The target is a bacterial ubiquitin-like domain-containing protein.

Target sequence: MENKQDYDDEFIVNLTIDGSPYEEVEVKVTDPQKTIRDQIASIVAVFELPKLDNGGNPIQYLLGQFMDDGEDKILEFEDVDGREQALIDYNIQPGDHLHLISVPIAG

Starting antibody Fv, with VH and VL each numbered sequentially: VH: QVQLVESGAEVKKPGSSVKVSCKASGGSFDDFDISWVRQAPGRGLEWMGRFFPKEGMVNYAQNFPGRVTITADKSTSTVYMELRSLTSDDTAVYYCARELKKGRLGVWGQGTMVTVSS VL: AIRMTQSPSTLSASVGDRVTITCRASQTIGNDLAWYQQKPGKAPKLLIYDASTLESGVPSRFSGSGSGTEFTLTISSLQPDDFATYYCQQYLYLPYLTFGQGTRLEIK

Modelled complex:
Amino acid sequence: MENKQDYDDEFIVNLTIDGSPYEEVEVKVTDPQKTIRDQIASIVAVFELPKLDNGGNPIQYLLGQFMDDGEDKILEFEDVDGREQALIDYNIQPGDHLHLISVPIAG
Amino acid sequence: QVQLVESGAEVKKPGSSVKVSCKASGGSFDDFDISWVRQAPGRGLEWMGRFFPKEGMVNYAQNFPGRVTITADKSTSTVYMELRSLTSDDTAVYYCARELKKGRLGVWGQGTMVTVSS
Amino acid sequence: AIRMTQSPSTLSASVGDRVTITCRASQTIGNDLAWYQQKPGKAPKLLIYDASTLESGVPSRFSGSGSGTEFTLTISSLQPDDFATYYCQQYLYLPYLTFGQGTRLEIK
């Protein structure tokens, strides 16, 4: 009998970080019920991603899923009722490729 | 003082797996970002991956696709590294190391020798 | 991926010598470079971080310099305890912590 510590509730995703020198990285998400907003905050923190662009403007980070047609589907922070969404709400599967997208926010 | 103590040496057959433990003491486990680094005999250091307990994330090196799993047990302050599908090229000393901040490896375990032979 | 290349691979020197070890990064890493010392059978020990800052307890004969892509570790007057292998390591590109291949410093 094997007590698997994390295999059924954890999954590994491949993450591309747009606008940075990083190559695609393999990241294990240990809490897929964590909100999209908090997942992005964690990624920004552990990789020390910039919070300001070269002109001093704030950067917003978004999380996208690569779709079969080659376009990103943005994982929204909230549903239409204003409820915070998590990776589990978007049916993200092990091996899915996610894209961290950086966009400047006009001040 | 932060200390990292690793499990004992192991002898493994090709095709099997090994799981090395790293017990952290001397601080809060959530502050222990832990990297795994290996060193084959007479060779250099090779980073394998890292665990971020506060963020609940693991980041793997690209040189071990699908072969490495890093897990933790907060109740025992222990981080584990499992390497699967072993070959003789995996014979090495396996170190855990705490990141003091931003990727600097300031505190190291004593190393775990893993020997893979038929 | 970032490559870190050290030179020389092996350096023979005598007690009292001034020695210099070079580390080159394949891309700029700013000042995000560490140096480690490793003696046989022991774990590596952090000596220098941020290219030039000595870790606590490291003797002042060790110094680091450089930025961008070229870095040096200097030992101003070599002591018997300094014969070891030295590694550089970049940490700007955090998903890919990368070590140089090492420089073995031997007694002549």
């Amino acid at each position: 009998m094997e007590n698997k510590q994390d295999y059924d509730d954890e999954f590994i995703v491949n993450l591309t970080i747009d606008g940075s020198p990083y190559e695609e990285v393999e990241v294990k998400v240990t809490d897929p019920q964590k909100t999209i907003r908090d997942q992005i905050a964690s990624i920004v923190a552990v990789f020390e991603l910039p919070k300001l662009d070269n002109g001093g403007n704030p950067i917003q980070y978004l999380l996208g899923q690569f779709m079969d047609d080659g376009e990103d589907k943005i994982l929204e922070f909230e549903d239409v009722d204003g409820r915070e969404q998590a990776l589990i709400d978007y049916n993200i599967q092990p091996g899915d490729h996610l894209h961290l997208i950086s966009v400047p926010i006009a001040g | 003082q932060v200390q990292l103590v690793e499990s004992g040496a192991e002898v493994k057959k090709p095709g099997s797996s090994v799981k090395v433990s790293c017990k952290a003491s001397g601080g809060s486990f959530d502050d222990f970002d832990i990297s795994w680094v290996r060193q084959a005999p007479g060779r250099g250091l090779e980073w394998m991956g890292r665990f971020f307990p506060k963020e609940g994330m693991v980041n793997y090196a690209q040189n071990f696709p699908g072969r490495v799993t890093i897990t933790a047990d907060k109740s025992t302050s222990t981080v584990y590294m499992e390497l699967r599908s072993l070959t003789s090229d995996d014979t090495a000393v396996y170190y855990c190391a705490r990141e003091l901040k931003k990727g600097r490896l300031g505190v190291w375990g004593q190393g775990t020798m893993v020997t893979v032979s038929s | 991926a970032i490559r870190m290349t050290q030179s020389p691979s092996t350096l023979s020197a005598s007690v009292g010598d001034r020695v210099t070890i070079t580390c080159r990064a394949s891309q700029t890493i700013g000042n995000d470079l560490a140096w480690y010392q490793q003696k046989p059978g022991k774990a590596p020990k952090l000596l220098i971080y941020d290219a030039s800052t000595l870790e606590s307890g490291v003797p002042s004969r060790f110094s680091g310099s450089g930025s961008g892509t070229e870095f040096t570790l200097t030992i101003s007057s070599l002591q018997p305890d300094d014969f070891a292998t030295y590694y550089c390591q970049q940490y700007l590109y955090l998903p890919y912590l990368t070590f140089g291949q090492g420089t073995r410093l031997e007694i002549k």

Every structure and every effect on binding described here is computed rather than measured.

Problem: The first step changes V to I at position 58 of VH, in CDR-H2. What does one extra carbon do?

Solution: It is predicted to improve binding and is kept. Both residues pack against target K28 and share a backbone hydrogen bond with it. The contacts do not explain the gain, though isoleucine may fit more closely along the lysine's hydrocarbon stem.

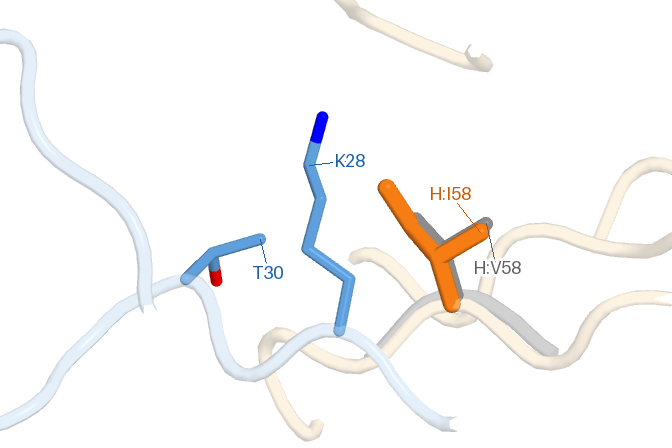
V to I at VH position 58, with the old side chain gray, the new one orange, and target K28 and T30 blue. Here and below, any dashes link polar atoms that lie close in one sampled model; the text counts only contacts that most of the models share.

Problem: Next door, how does M to I at position 57 of VH fare?

Solution: Predicted binding improves, and the substitution is carried forward. Methionine touches target V27, S42, I43 and V46, and isoleucine retains all but I43. A stiffer, branched side chain may lose less freedom on settling against this largely nonpolar patch.

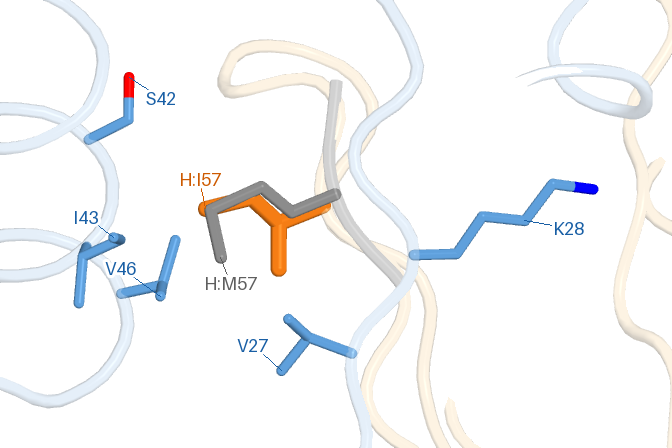
M to I at VH position 57, with target V27, S42, I43 and V46.

Problem: What follows from P to I at position 95 of VL, in CDR-L3?

Solution: This is predicted to impair binding severely, so proline stays. Its ring rests against target Y22, V25 and F47, whereas the variant cannot be placed reliably. Being hydrophobic is apparently not enough here.

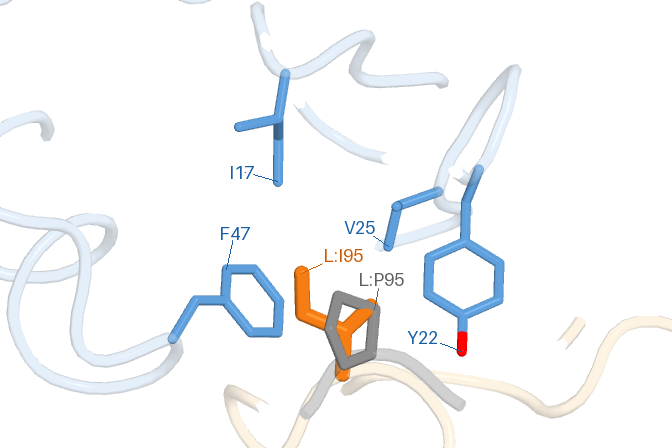
P to I at VL position 95, overlaid on the earlier pose with target I17, Y22, V25 and F47.

Problem: F to Y at position 52 of VH adds a hydroxyl to CDR-H2. Does it matter?

Solution: The step is predicted to impair binding and is dropped. Either ring meets target V46, but VH K102 loses its contact with that valine. The polar hydroxyl may sit poorly in these nonpolar surroundings.

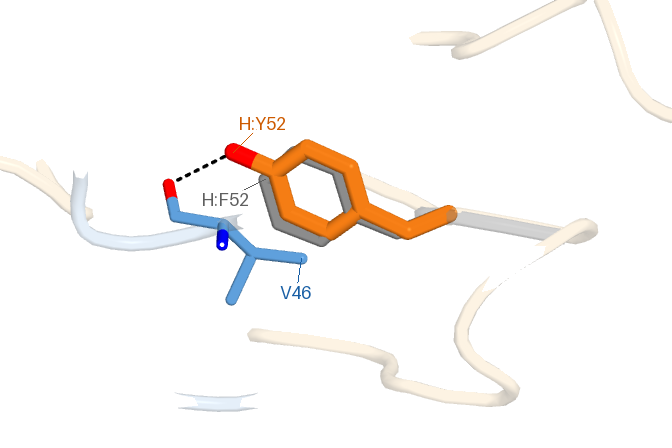
F to Y at VH position 52, beside target V46.

Problem: What about a larger ring in the same loop, F to W at position 51 of VH?

Solution: Predicted binding is essentially unchanged, and phenylalanine remains. It touches target Y7, while tryptophan finds no stable partner, which suggests that this contact contributes little.

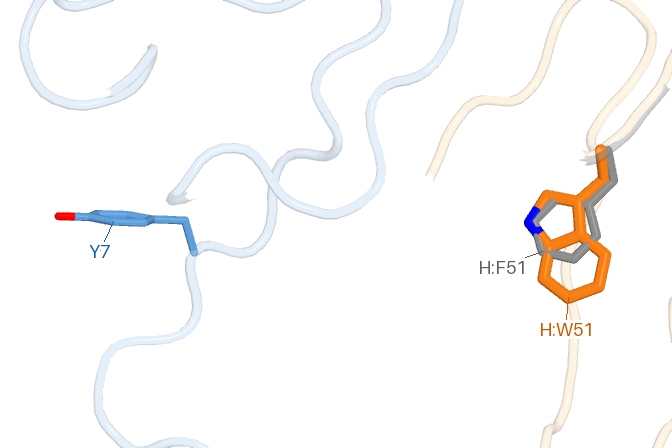
F to W at VH position 51, with target Y7.

Problem: How does CDR-L3 respond to L to N at position 94 of VL?

Solution: The substitution is predicted to impair binding, so leucine is retained. Leucine lies against target F47 and E48. Asparagine only grazes target Y22, and VH N59 also loses target F47. A polar amide is probably a poor cover for that aromatic ring.

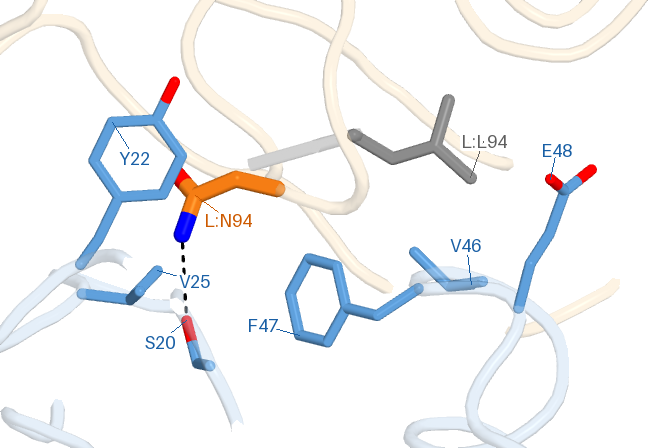
L to N at VL position 94, with target Y22, F47 and E48.

Problem: In the same loop, what is the effect of Y to N at position 96 of VL?

Solution: Binding is predicted to stay about level, and tyrosine stays. Asparagine gives up packing against target Y22 and a hydrogen bond to the backbone of target E24. New contacts may compensate: VH Y60 packs against and hydrogen-bonds to target K28, and VL Y93 bonds to the backbone of target E23.

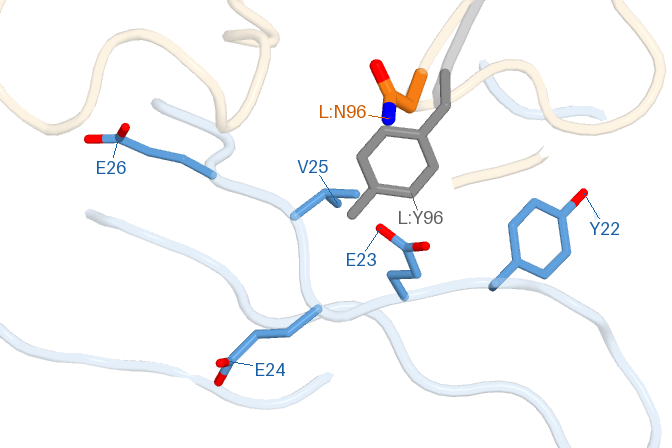
Y to N at VL position 96, with target Y22, E23 and E24.

Problem: One step combines P to I at position 53 of VH, K to R at position 102 of VH, and P to Y at position 95 of VL. What results?

Solution: Together they are predicted to improve binding, and all three enter the best design so far. VL Y95 keeps proline's contacts with target Y22, V25 and F47 and also reaches I17, S20 and L49. In CDR-H3, VH R102 stays against target V46, trading contact with target E48 for a hydrogen bond to the backbone of target A45. VH position 53, in CDR-H2, has no lasting contact before or after. Tyrosine's wider coverage of a mostly hydrophobic surface is a plausible cause, but this step cannot apportion credit.

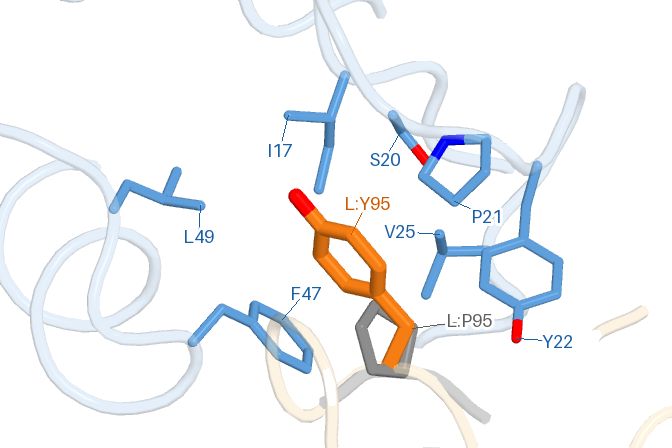
P to Y at VL position 95, with target I17, S20, Y22, V25, F47 and L49.

Problem: What happens when VH takes F to M at position 52, G to Y at position 56, and I to F at position 58?

Solution: The set is predicted to impair binding greatly and is discarded. Beforehand, VH F52 touches target V46 and F47, VH G56 hydrogen-bonds to target T30, and VH I58 lies against target K28 and T30. Afterward, no dependable pose emerges. The new rings may crowd the pairing of the two backbones, though no single substitution can be blamed.

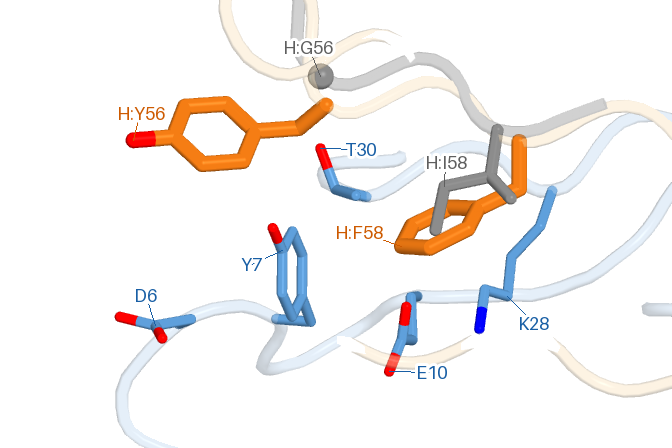
I to F at VH position 58 and G to Y at VH position 56, with target Y7, K28 and T30.

Problem: I to V at position 57 of VH removes one carbon. What does that do?

Solution: Predicted binding falls sharply, so isoleucine stays. It spans S42, I43 and V46 on the target's helix, while valine reaches only V46. VL Y95 also loses target S20 and L49, and VL Y96 loses its bond to target E24. Branching seems useful here only with sufficient length.

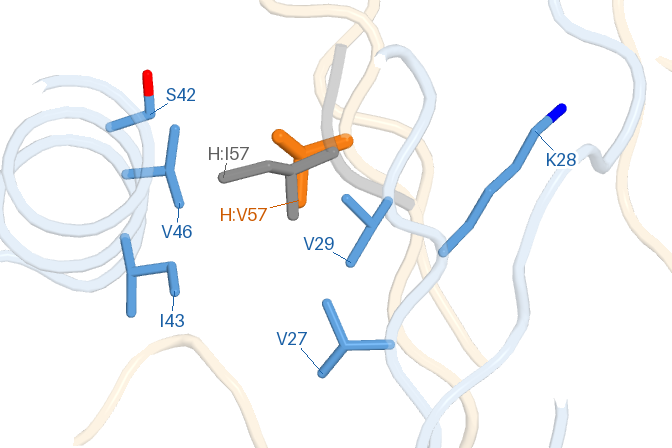
I to V at VH position 57, with target S42, I43 and V46.

Problem: How does Y to V at position 93 of VL, in CDR-L3, turn out?

Solution: It is predicted to impair binding strongly and is set aside. Tyrosine rests on target P21, and with valine the complex has no trustworthy arrangement. Aromatic rings often stack well on proline, which a short, branched side chain probably cannot imitate.

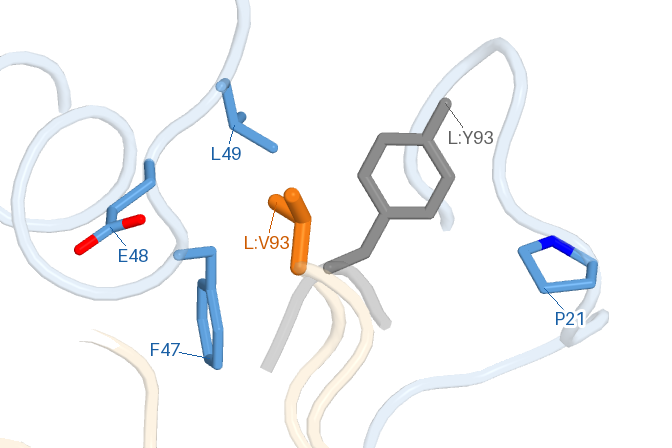
Y to V at VL position 93, overlaid on the earlier pose with target P21, F47, E48 and L49.

Problem: What comes of Y to G at position 96 of VL?

Solution: A large loss of binding is predicted, and tyrosine is retained. By now it packs against target Y22 and V25 and hydrogen-bonds to the target backbone at E24 and E26. Glycine keeps none of this and the pose shifts, separating VH Y60 from target E26 and VL Y95 from target I17. Asparagine's earlier neutrality may reflect tyrosine's smaller role in that design, or glycine may loosen the loop more.

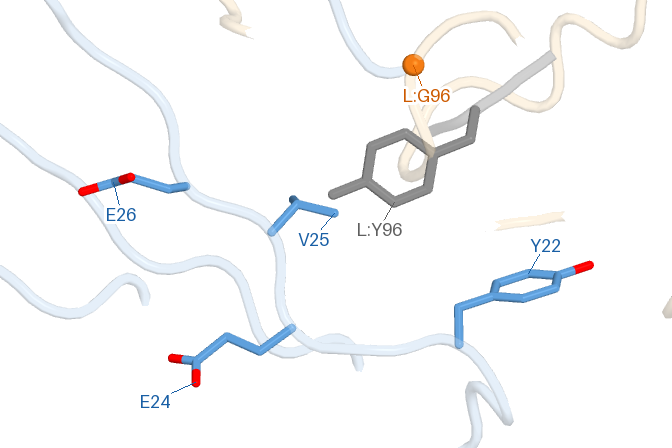
Y to G at VL position 96, with target Y22, E24, V25 and E26.

Problem: Y to E at position 95 of VL introduces a charge. How does it fare?

Solution: Glutamate is predicted to impair binding severely and is rejected. Tyrosine's broad contact, including target I17, V25, F47 and L49, gives way to an uncertain placement. Burying a carboxylate among these nonpolar residues is likely to be costly.

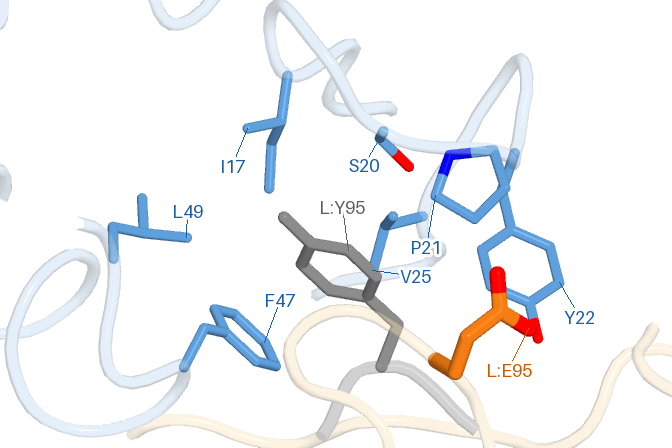
Y to E at VL position 95, overlaid on the earlier pose with target I17, V25, F47 and L49.

Problem: What is the joint effect of N to R at position 59 of VH, Y to F at position 93 of VL, and Y to L at position 96 of VL?

Solution: Predicted binding is much poorer, and none is kept. In the best design so far, VH N59 in CDR-H2 touches target F47, VL Y93 touches target P21, and VL Y96 bonds to the target backbone. The variant yields no reliable pose. Leucine's side chain cannot hydrogen-bond and arginine adds bulk and charge, but these possible causes cannot be separated.

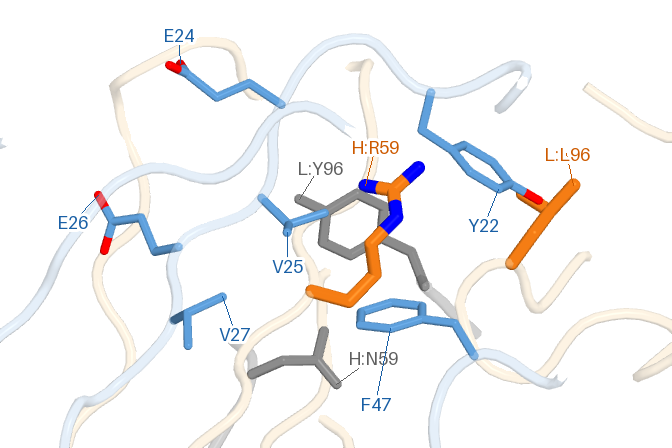
Y to L at VL position 96 and N to R at VH position 59, with target E24, E26 and F47.

Problem: Suppose VH receives F to S at position 51, G to N at position 56, and R to F at position 102. What then?

Solution: The combination is predicted to impair binding markedly and is dropped. VH S51 loses the contact that phenylalanine now makes with target T30, although VH N56 preserves the backbone bonds there. VH F102 touches target V46 and E48 but lacks arginine's bond to target A45. VL Y95 also loses target L49, and VL Y96 its bond to target E24. Several losses may add up.

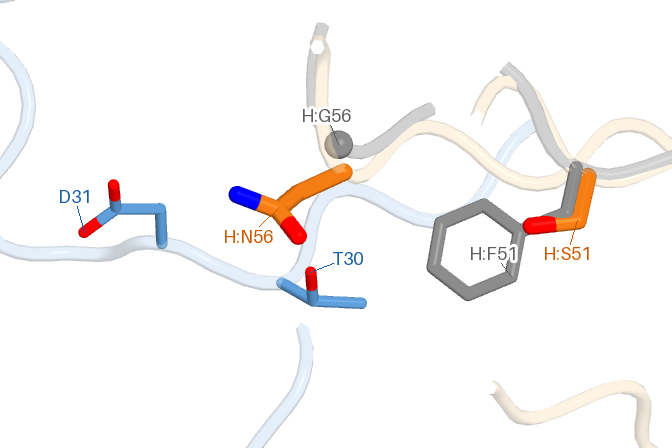
G to N at VH position 56 and F to S at VH position 51, with target T30 and D31.

Problem: How does I to H at position 58 of VH compare with the best design so far?

Solution: Histidine is predicted to impair binding, so isoleucine remains. Packing and backbone bonding with target K28 survive, but the contact with target T30 goes, as do those of VL Y95 with target L49 and VL Y96 with target E24. New contacts, from VH Q62 to target E24 and from VL A1 and I2 to target Y22, apparently fail to compensate. An aliphatic side chain may fit here better than a polar ring.

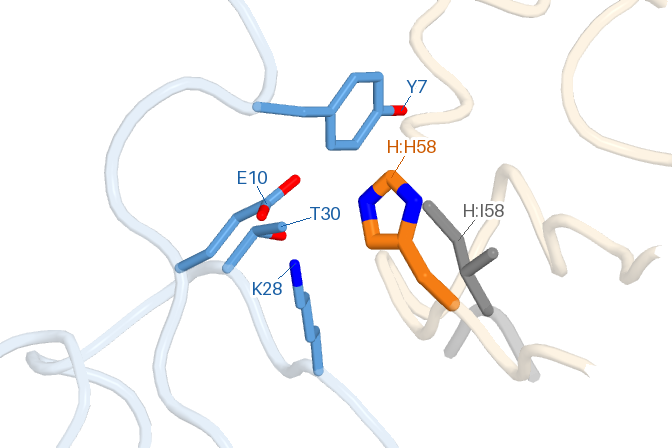
I to H at VH position 58, with target K28 and T30.

Problem: What results from G to V at position 56 of VH, Y to F at position 93 of VL, and Y to L at position 95 of VL?

Solution: This step is predicted to impair binding greatly and is not adopted. VH V56 packs against target T30 and keeps a hydrogen bond to it, but loses the backbone-to-backbone one. VL F93 still meets target P21, while VL L95 covers only target Y22 and F47. VH E55 also loses its bond to target K34, and VH Y60 its packing against target E26. Disturbed backbone pairing and reduced coverage could both contribute.

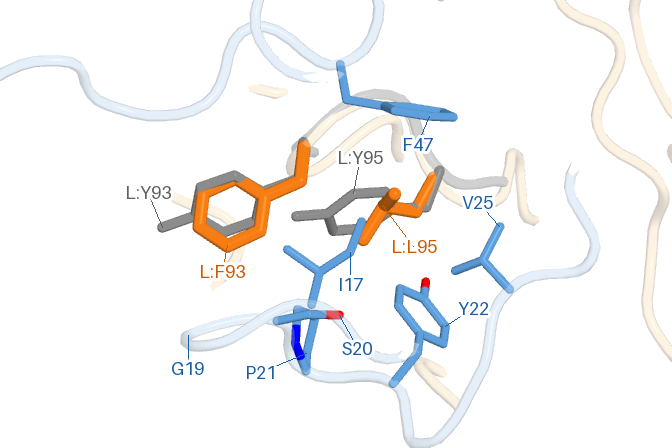
Y to L at VL position 95 and Y to F at VL position 93, with target P21, Y22 and F47.

The best design overall comes from the eighth step: VH: QVQLVESGAEVKKPGSSVKVSCKASGGSFDDFDISWVRQAPGRGLEWMGRFFIKEGIINYAQNFPGRVTITADKSTSTVYMELRSLTSDDTAVYYCARELKRGRLGVWGQGTMVTVSS VL: AIRMTQSPSTLSASVGDRVTITCRASQTIGNDLAWYQQKPGKAPKLLIYDASTLESGVPSRFSGSGSGTEFTLTISSLQPDDFATYYCQQYLYLYYLTFGQGTRLEIK

In VH it carries P to I at position 53, M to I at position 57, V to I at position 58 and K to R at position 102, and in VL, P to Y at position 95. It is predicted to bind far better than the starting design, with moderate confidence in the modelled interface.

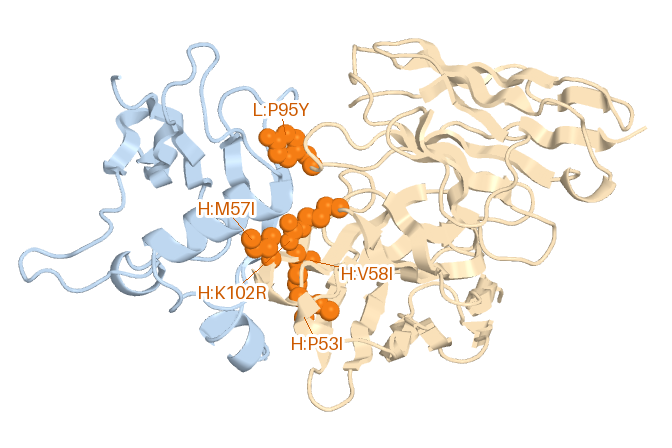
The final complex, with the target pale blue, the binder pale orange, and side chains that differ from the start as orange spheres.

Against this target, the predictions favor a VH backbone that pairs with target T30, K28 and E26 through positions 56, 58 and 60. They favor isoleucine at VH 58, along target K28, and at VH 57, against the helix, with phenylalanine at VH 52 beside target V46. Glycine at VH 56 and arginine at VH 102 are reasonable to keep, though neither is tested alone.

In VL, the predictions favor tyrosine at 93 against target P21, leucine at 94 against target F47, tyrosine at 95 across the hydrophobic patch and, alongside it, tyrosine at 96 to bond to the target backbone. They disfavor shrinking VH 57 or VL 93 to valine, glycine at VL 96, isoleucine or glutamate at VL 95, and more polar replacements at VH 52, VH 58 and VL 94.